Shaping an antibody against a bacterial antibiotic biosynthesis monooxygenase

The surface that the binder covered on the target, a bacterial antibiotic biosynthesis monooxygenase, was mostly helical. It mixed acidic and basic side chains with a small nonpolar patch of alanine and valine, beside a proline-containing loop. The binder was an antibody Fv. All the structures and binding effects described here were computed, and none was measured.

Target sequence: MAFVRIGQFRALPDTTEQLRAVYEAEAIPAIRAANGNISAVLLQQHQARDTFMAITVWSTAEDAERYDRSGEAAAMVDKIRFAFAGPPSLSTYQAFGIPQQA

Starting design: VH: EVQLVQSGAEVKKPGSSVKVSCKASGGSLKYDLISWVRQAPGQGLEWMGAISIVDGIANYAQKFQGRVTITADESTSTAYMELSSLRSEDTAVYYCARLKVFGMLLDYWGQGTLVTVSS VL: NFMLTQPHSVSESPGKTVTISCTRSSGNINSSGLQWYQQRPGSAPTTVIYEYYYRPSGVPDRFSGSIDSSSNSASLTISGLKTEDEADYYCQSAKPTEILLIFGGGTKLTVL

Co-folded model of the target and the binder:
């Protein structure tokens, strides 16, 4: 059963292009290399352009928990901390109905 | 809501070893570590190492590598710190604390265990 | 590894404002997170600021945190000083990929 971690945060003014570039070039490859990672995506809210969600999908809850315990998640946060306008929040979900072609 | 309860004070001779326990209760520890921090009288806080109770993997500060062994028993949610070849300068209060790895914060602390090393 | 340097002691009168600095020796102060702990005599430390700026629930708003990138430092500011603020204060940062925590040397705050 797939397991989803969602980090939500706001970005400082004038950091959003740098944030996206760092996430695409550095964060996504590092997350995708973690054991059990299915996908990693950064969402920017359509209207509130300073609001972001970092979504990671994992094969199992244990894979996601290990990603946290190993310090890998904290190291990913370090890559993008420069952009934070406030403390990020983390929530986790059990995923249902994941698309077949995904 | 996480509580950390440590074993009682100990008096030890130089050259011996001490093993301090830290029992965790409340909350989930699946994402987090138990860290060990010591403080000699009148001195600052000194990080010693940390362990995952879930998988038993420990990390050590370089200063203590070779003298400290950190272990855990998942069935009792208890972490242990053993310091060997004790010297008088190892006299300190030894704390355990939960290391919240997301953010690298020590958010819950045990009450501390005084270890006195004297002849 | 880097070091965090704090003044050994600071003092100020009740009702006044004090600032305690935490200077990082190498790498940017803003790269690894930074916490502030208060330790009263005979007690375990408690968190007063996390992630440079934020107060845990129950910490008075007269405690605040800041960064100065030009001096590569973080600061803890306590306004409206009370006698109960007399304590030792430690900053702490980390190297997460190594699961390594680094404490500053601590600052004794005396409220005169």
């Amino acid at each position: 059963m797939a397991f989803v971690r969602i980090g939500q945060f706001r970005a400082l003014p004038d950091t959003t292009e740098q944030l996206r570039a760092v996430y695409e070039a550095e964060a996504i490859p590092a997350i995708r290399a973690a054991n059990g990672n299915i996908s990693a995506v950064l969402l920017q809210q359509h209207q509130a352009r300073d609001t972001f969600m970092a979504i990671t999908v994992w094969s199992t809850a244990e894979d996601a928990e290990r990603y946290d315990r190993s310090g890998e998640a904290a190291a990913m946060v370090d890559k993008i901390r420069f952009a934070f306008a406030g403390p990020p929040s983390l929530s986790t979900y059990q995923a249902f109905g994941i698309p077949q072609q995904a | 809501e996480v509580q950390l309860v440590q074993s009682g004070a100990e008096v030890k001779k130089p050259g011996s070893s001490v093993k301090v326990s830290c029992k965790a209760s409340g909350g989930s520890l699946k994402y987090d570590l138990i860290s060990w921090v010591r403080q000699a009288p009148g001195q600052g806080l000194e990080w010693m190492g940390a362990i995952s109770i879930v998988d038993g993997i420990a990390n050590y500060a370089q200063k203590f590598q070779g003298r400290v062994t950190i272990t855990a028993d998942e069935s009792t949610s208890t972490a242990y710190m053993e310091l060997s070849s004790l010297r008088s300068e190892d006299t300190a209060v030894y704390y355990c604390a939960r290391l919240k790895v997301f953010g690298m914060l020590l958010d819950y602390w045990g009450q501390g265990t005084l270890v006195t090393v004297s002849s | 590894n880097f070091m965090l340097t704090q003044p050994h002691s600071v003092s100020e009168s009740p009702g006044k404002t004090v600032t305690i600095s935490c200077t990082r020796s190498s790498g940017n102060i803003n790269s690894s997170g930074l916490q502030w702990y208060q330790q009263r005599p005979g007690s375990a430390p408690t968190t007063v600021i996390y992630e440079y700026y934020y107060r845990p629930s129950g910490v008075p708003d007269r405690f605040s945190g800041s960064i100065d990138s030009s001096s590569n430092s973080a600061s803890l500011t306590i306004s409206g000083l009370k006698t109960e603020d007399e304590a030792d204060y430690y900053c702490q940062s980390a190297k997460p990929t190594e699961i390594l925590l680094i404490f500053g040397g601590g600052t004794k705050l005396t409220v005169l």

Binder residues carry H: or L: for the heavy or light chain, each numbered sequentially, and target residues have no prefix. In the starting model, H:K30, H:D55 and L:E51 formed salt bridges with E65, R69 and R81, respectively. The third heavy-chain loop, CDR-H3, covered nonpolar surface around A74 and V77.

The first variant swapped Y to D at position H:31, in CDR-H1, where the tyrosine lay against E65 and D68. The predicted effect on affinity was detrimental. No reliable pose emerged, but a carboxylate beside these acidic residues would probably be repelled.

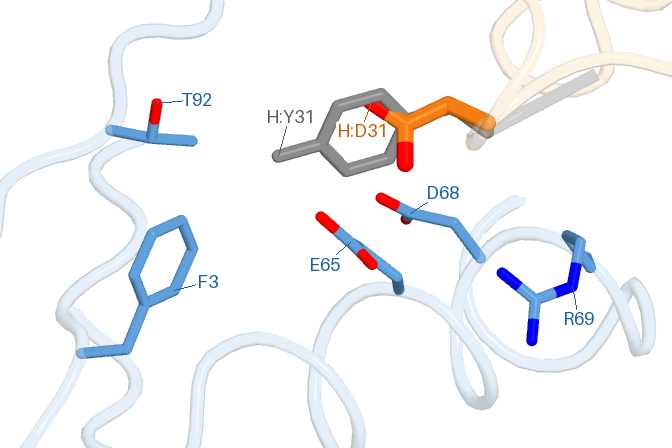
Y to D at position H:31 near E65, D68 and R69, with the old side chain gray, the new one orange and target residues blue. Throughout, dashed lines are the polar contacts of just the one model drawn; the discussion ignores those that don't recur across predictions.

The next swap was V to L at position H:101, in CDR-H3, where valine grazed D68, R69, G71 and A74. Relative to the start, it made the modelled interaction far weaker. The binder could not be placed with confidence. Leucine reaches farther than valine and may have found no room against the helix.

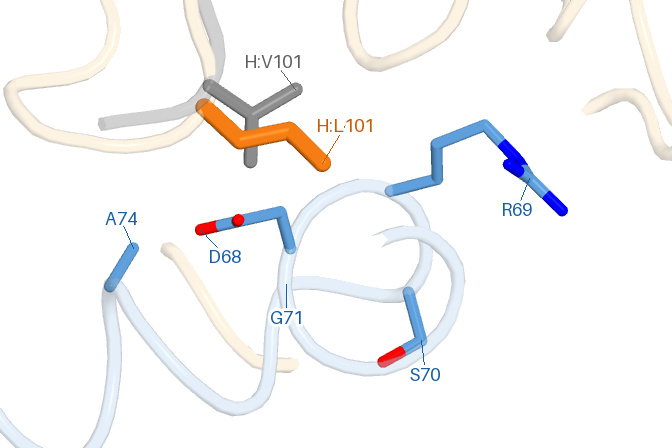
V to L at position H:101, laid onto the earlier pose beside D68, R69, G71 and A74.

In CDR-L1, G to Q at position L:33 replaced a glycine that only just reached R81. Adding this swap was expected to weaken binding greatly. The new contacts were uncertain, though a full side chain might have crowded R81 or strained a backbone suited to glycine.

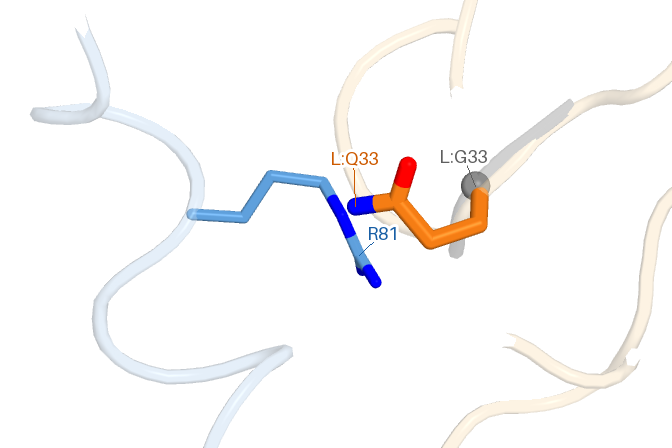
G to Q at position L:33, overlaid on the earlier pose next to R81.

Another variant combined L to N at position H:33 with S to R at position L:32. The leucine had brushed R69, and the serine D78 and R81. The computed effect on affinity was strongly detrimental, and no dependable pose was found. Arginine could have repelled R81, or losing leucine could have unsettled CDR-H1, but neither swap was tried alone.

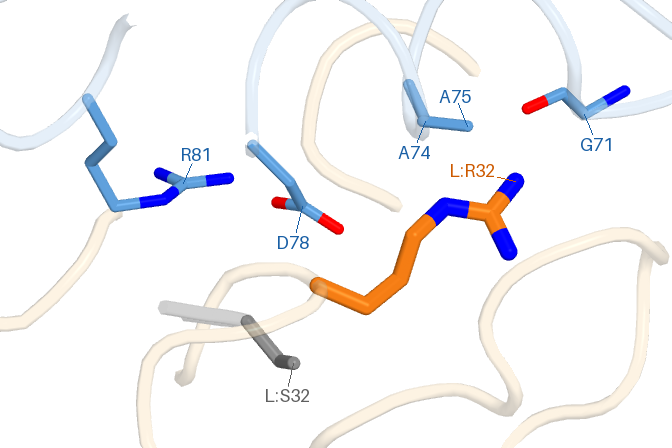
S to R at position L:32, shown with A74, A75, D78 and R81.

In CDR-H2, S to W at position H:52 changed a residue in marginal contact with R69. Compared with the start, the predicted interaction was much weaker. The binding geometry was unresolved, but so large a ring plausibly disturbed the fit of R69 against H:V54 and H:D55.

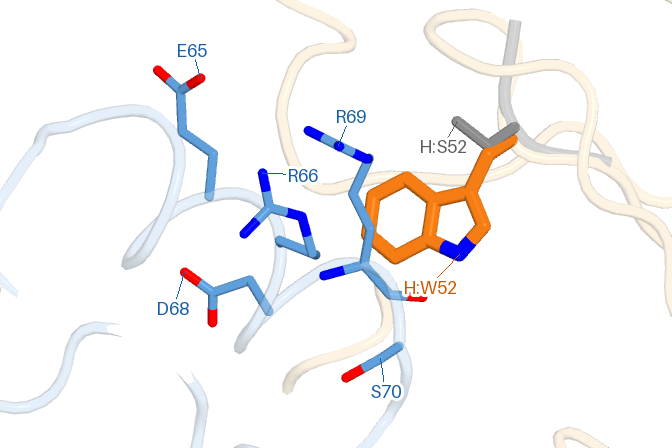
S to W at position H:52, laid onto the earlier pose near E65, R69 and S70.

In CDR-L3, T to Y at position L:97 replaced a threonine that lightly touched A75. With this swap, binding was expected to be far weaker. There was no trustworthy pose to explain why, although a rigid aromatic ring may have fitted poorly against the helix.

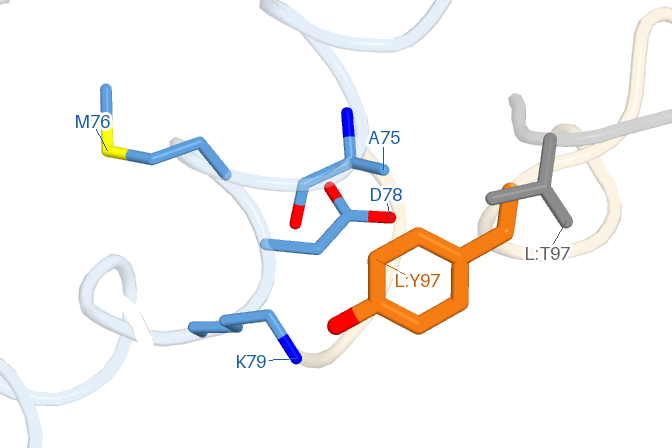
T to Y at position L:97, superimposed on the earlier pose by A75, D78 and K79.

The swap of S to A at position L:32 took the hydroxyl from the serine that skimmed D78 and R81. Its predicted effect on affinity was unfavorable. The contacts could not be assigned, but the result suggested that the hydroxyl was useful near these charged residues or within its own loop.

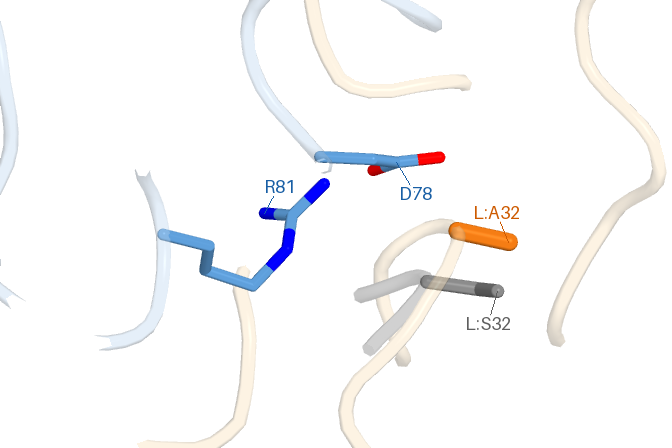
S to A at position L:32, beside D78 and R81.

Next, Y to G at position H:31 removed the side chain that rested on E65 and D68. Relative to the start, the computed interaction was weaker, with no well-defined pose. Glycine offered nothing in place of the ring's contacts and may also have loosened the loop.

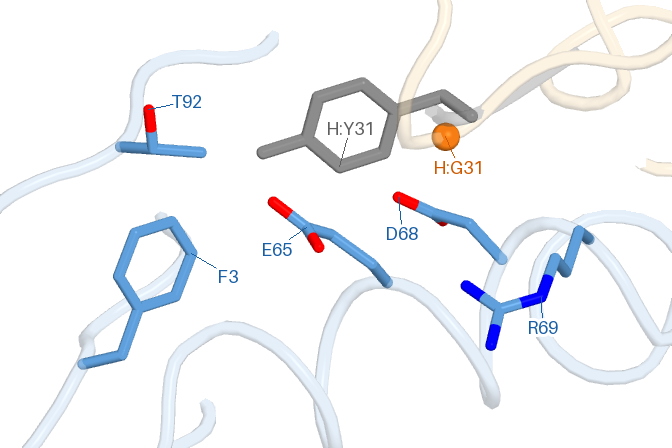
Y to G at position H:31, shown with F3, E65, D68 and T92.

One residue along, D to E at position H:32 lengthened an acidic side chain that scarcely met R69. This swap was expected to make binding weaker. No convincing pose was obtained. Since the charge was unchanged, length or local loop geometry was the likelier cause.

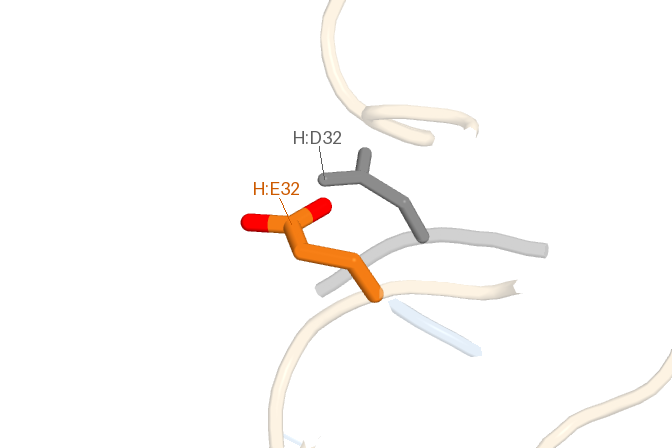
D to E at position H:32, with no target residue close enough to be drawn.

A further variant paired D to S at position H:32 with V to L at position H:101. Both old residues had glancing contact with R69, and the valine also with D68, G71 and A74. The modelled effect on affinity was severely detrimental, and the pose was uncertain. The leucine swap had fared similarly alone and could account for the loss, leaving the serine's role unknown. The start remained the best design so far.

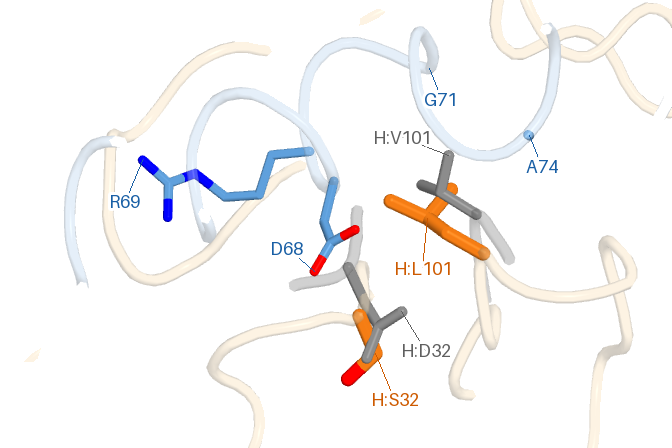
V to L at position H:101 and D to S at position H:32, with D68, R69, G71 and A74.

Then F to L at position H:102 came together with T to K at position L:97. The phenylalanine had lain against V77, P88 and L90, while the threonine had grazed A75. Relative to the start, the pair made the predicted interaction stronger, and both swaps were carried forward. H:L102 now sat against A73, L:K97 against A75, and the unchanged H:V101 against R69. Leucine may have let CDR-H3 settle closer to the helix, and flexible lysine may have fitted where tyrosine had not, but the credit could not be divided.

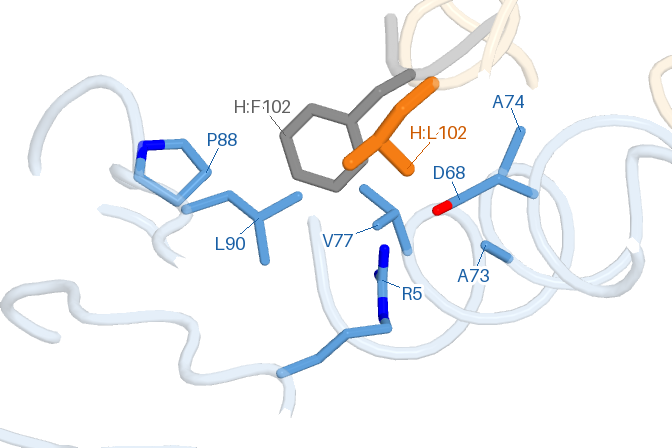
F to L at position H:102, among A73, V77, P88 and L90.

On that background came K to R at position H:30. The lysine touched E65, though no longer through a salt bridge, and made a backbone hydrogen bond with R69. Adding arginine was expected to tighten binding, and it was kept. It preserved those contacts and formed a salt bridge with E65, probably because its long, broad guanidinium group reached the carboxylate more easily. Elsewhere, H:L102 gained contact with L90, while H:V101 eased away from R69.

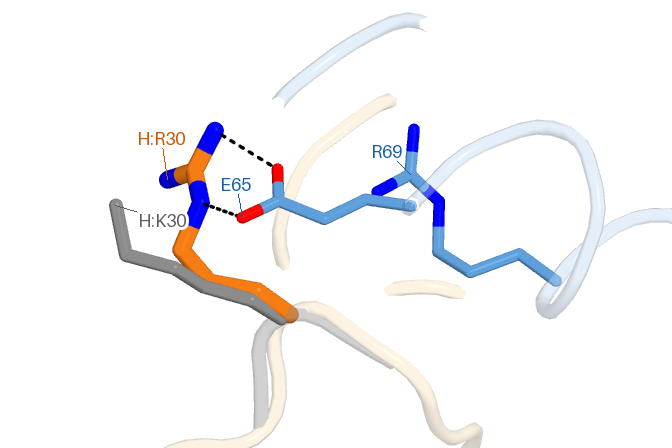
K to R at position H:30, beside E65 and R69.

In CDR-L2, Y to W at position L:54 enlarged the ring lying over G86 and P87. Essentially no effect on affinity was predicted, so tyrosine stayed. Tryptophan held the same contacts and also reached A85, which suggested that either ring covered the useful part of this loop.

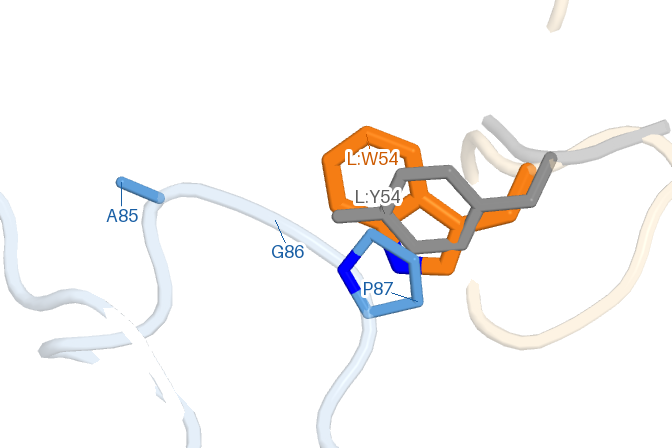
Y to W at position L:54, next to A85, G86 and P87.

Another variant swapped Y to S at position H:31. In the best design so far, this tyrosine leaned on F3, E65, D68 and T92. Against that design, the modelled interaction was stronger, and serine was retained. It touched D68 and hydrogen-bonded to it. H:V101 returned to R69, while H:S52 lost a hydrogen bond to that arginine. A short, neutral donor seemed to suit D68, which would also explain the poor showing of aspartate and glycine, although those were tried on the starting design.

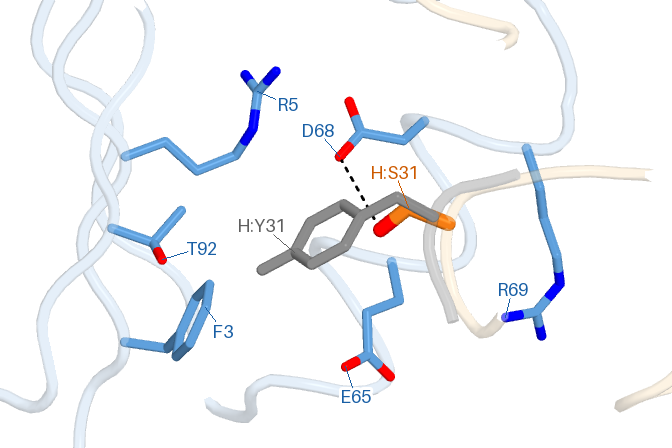
Y to S at position H:31, shown with F3, E65, D68 and T92.

In CDR-H3, G to W at position H:103 replaced a glycine that had only slight contact with A74. This swap was expected to make binding tighter, and it was carried forward. The indole lay on V77 and P88, which H:F102 had once covered, and H:L102 also reached V77. Burial of this nonpolar patch was the likely benefit. The light chain adjusted too: L:N30 and L:S32 gained backbone hydrogen bonds with R81 and D78, respectively, while L:S31 lost its backbone bond with R81 and L:P96 its contact with A75.

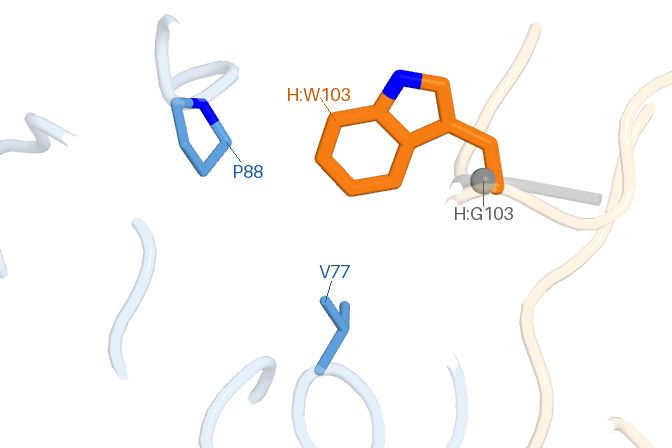
G to W at position H:103, beside V77 and P88.

The best design overall therefore carried H:R30, H:S31, H:L102, H:W103 and L:K97. It was predicted to bind far better than the start, with a confidently modelled interface.

Final design: VH: EVQLVQSGAEVKKPGSSVKVSCKASGGSLRSDLISWVRQAPGQGLEWMGAISIVDGIANYAQKFQGRVTITADESTSTAYMELSSLRSEDTAVYYCARLKVLWMLLDYWGQGTLVTVSS VL: NFMLTQPHSVSESPGKTVTISCTRSSGNINSSGLQWYQQRPGSAPTTVIYEYYYRPSGVPDRFSGSIDSSSNSASLTISGLKTEDEADYYCQSAKPKEILLIFGGGTKLTVL

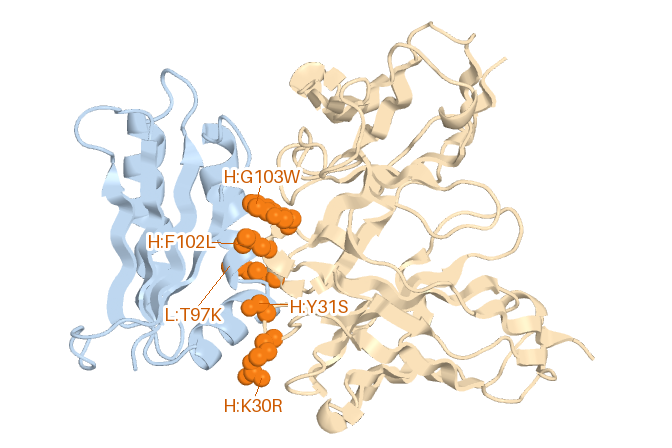
The whole final complex, with the target pale blue, the binder pale orange and side chains that differ from the start as orange spheres.

Along the charged helix, the predictions favored arginine at H:30 for E65, a small hydrogen-bond donor at H:31 for D68, and H:V54, H:D55 and H:V101 around R69. Over A73, A74, V77 and P88, they favored a nonpolar CDR-H3 presenting H:L102, H:W103 and H:M104, with L:K97 nearby on A75, although the leucine and lysine were supported only as a pair. The light chain also supplied an acid at L:51 for R81 and an aromatic ring, tyrosine or tryptophan, at L:54 for G86 and P87.

The predictions argued against aspartate or glycine at H:31, glutamate at H:32, alanine at L:32 and tyrosine at L:97. They also favored keeping H:S52, H:V101 and L:G33 small, since the larger residues tried near R69 and R81 fared badly, and placing extra bulk over the nonpolar patch at V77 and P88.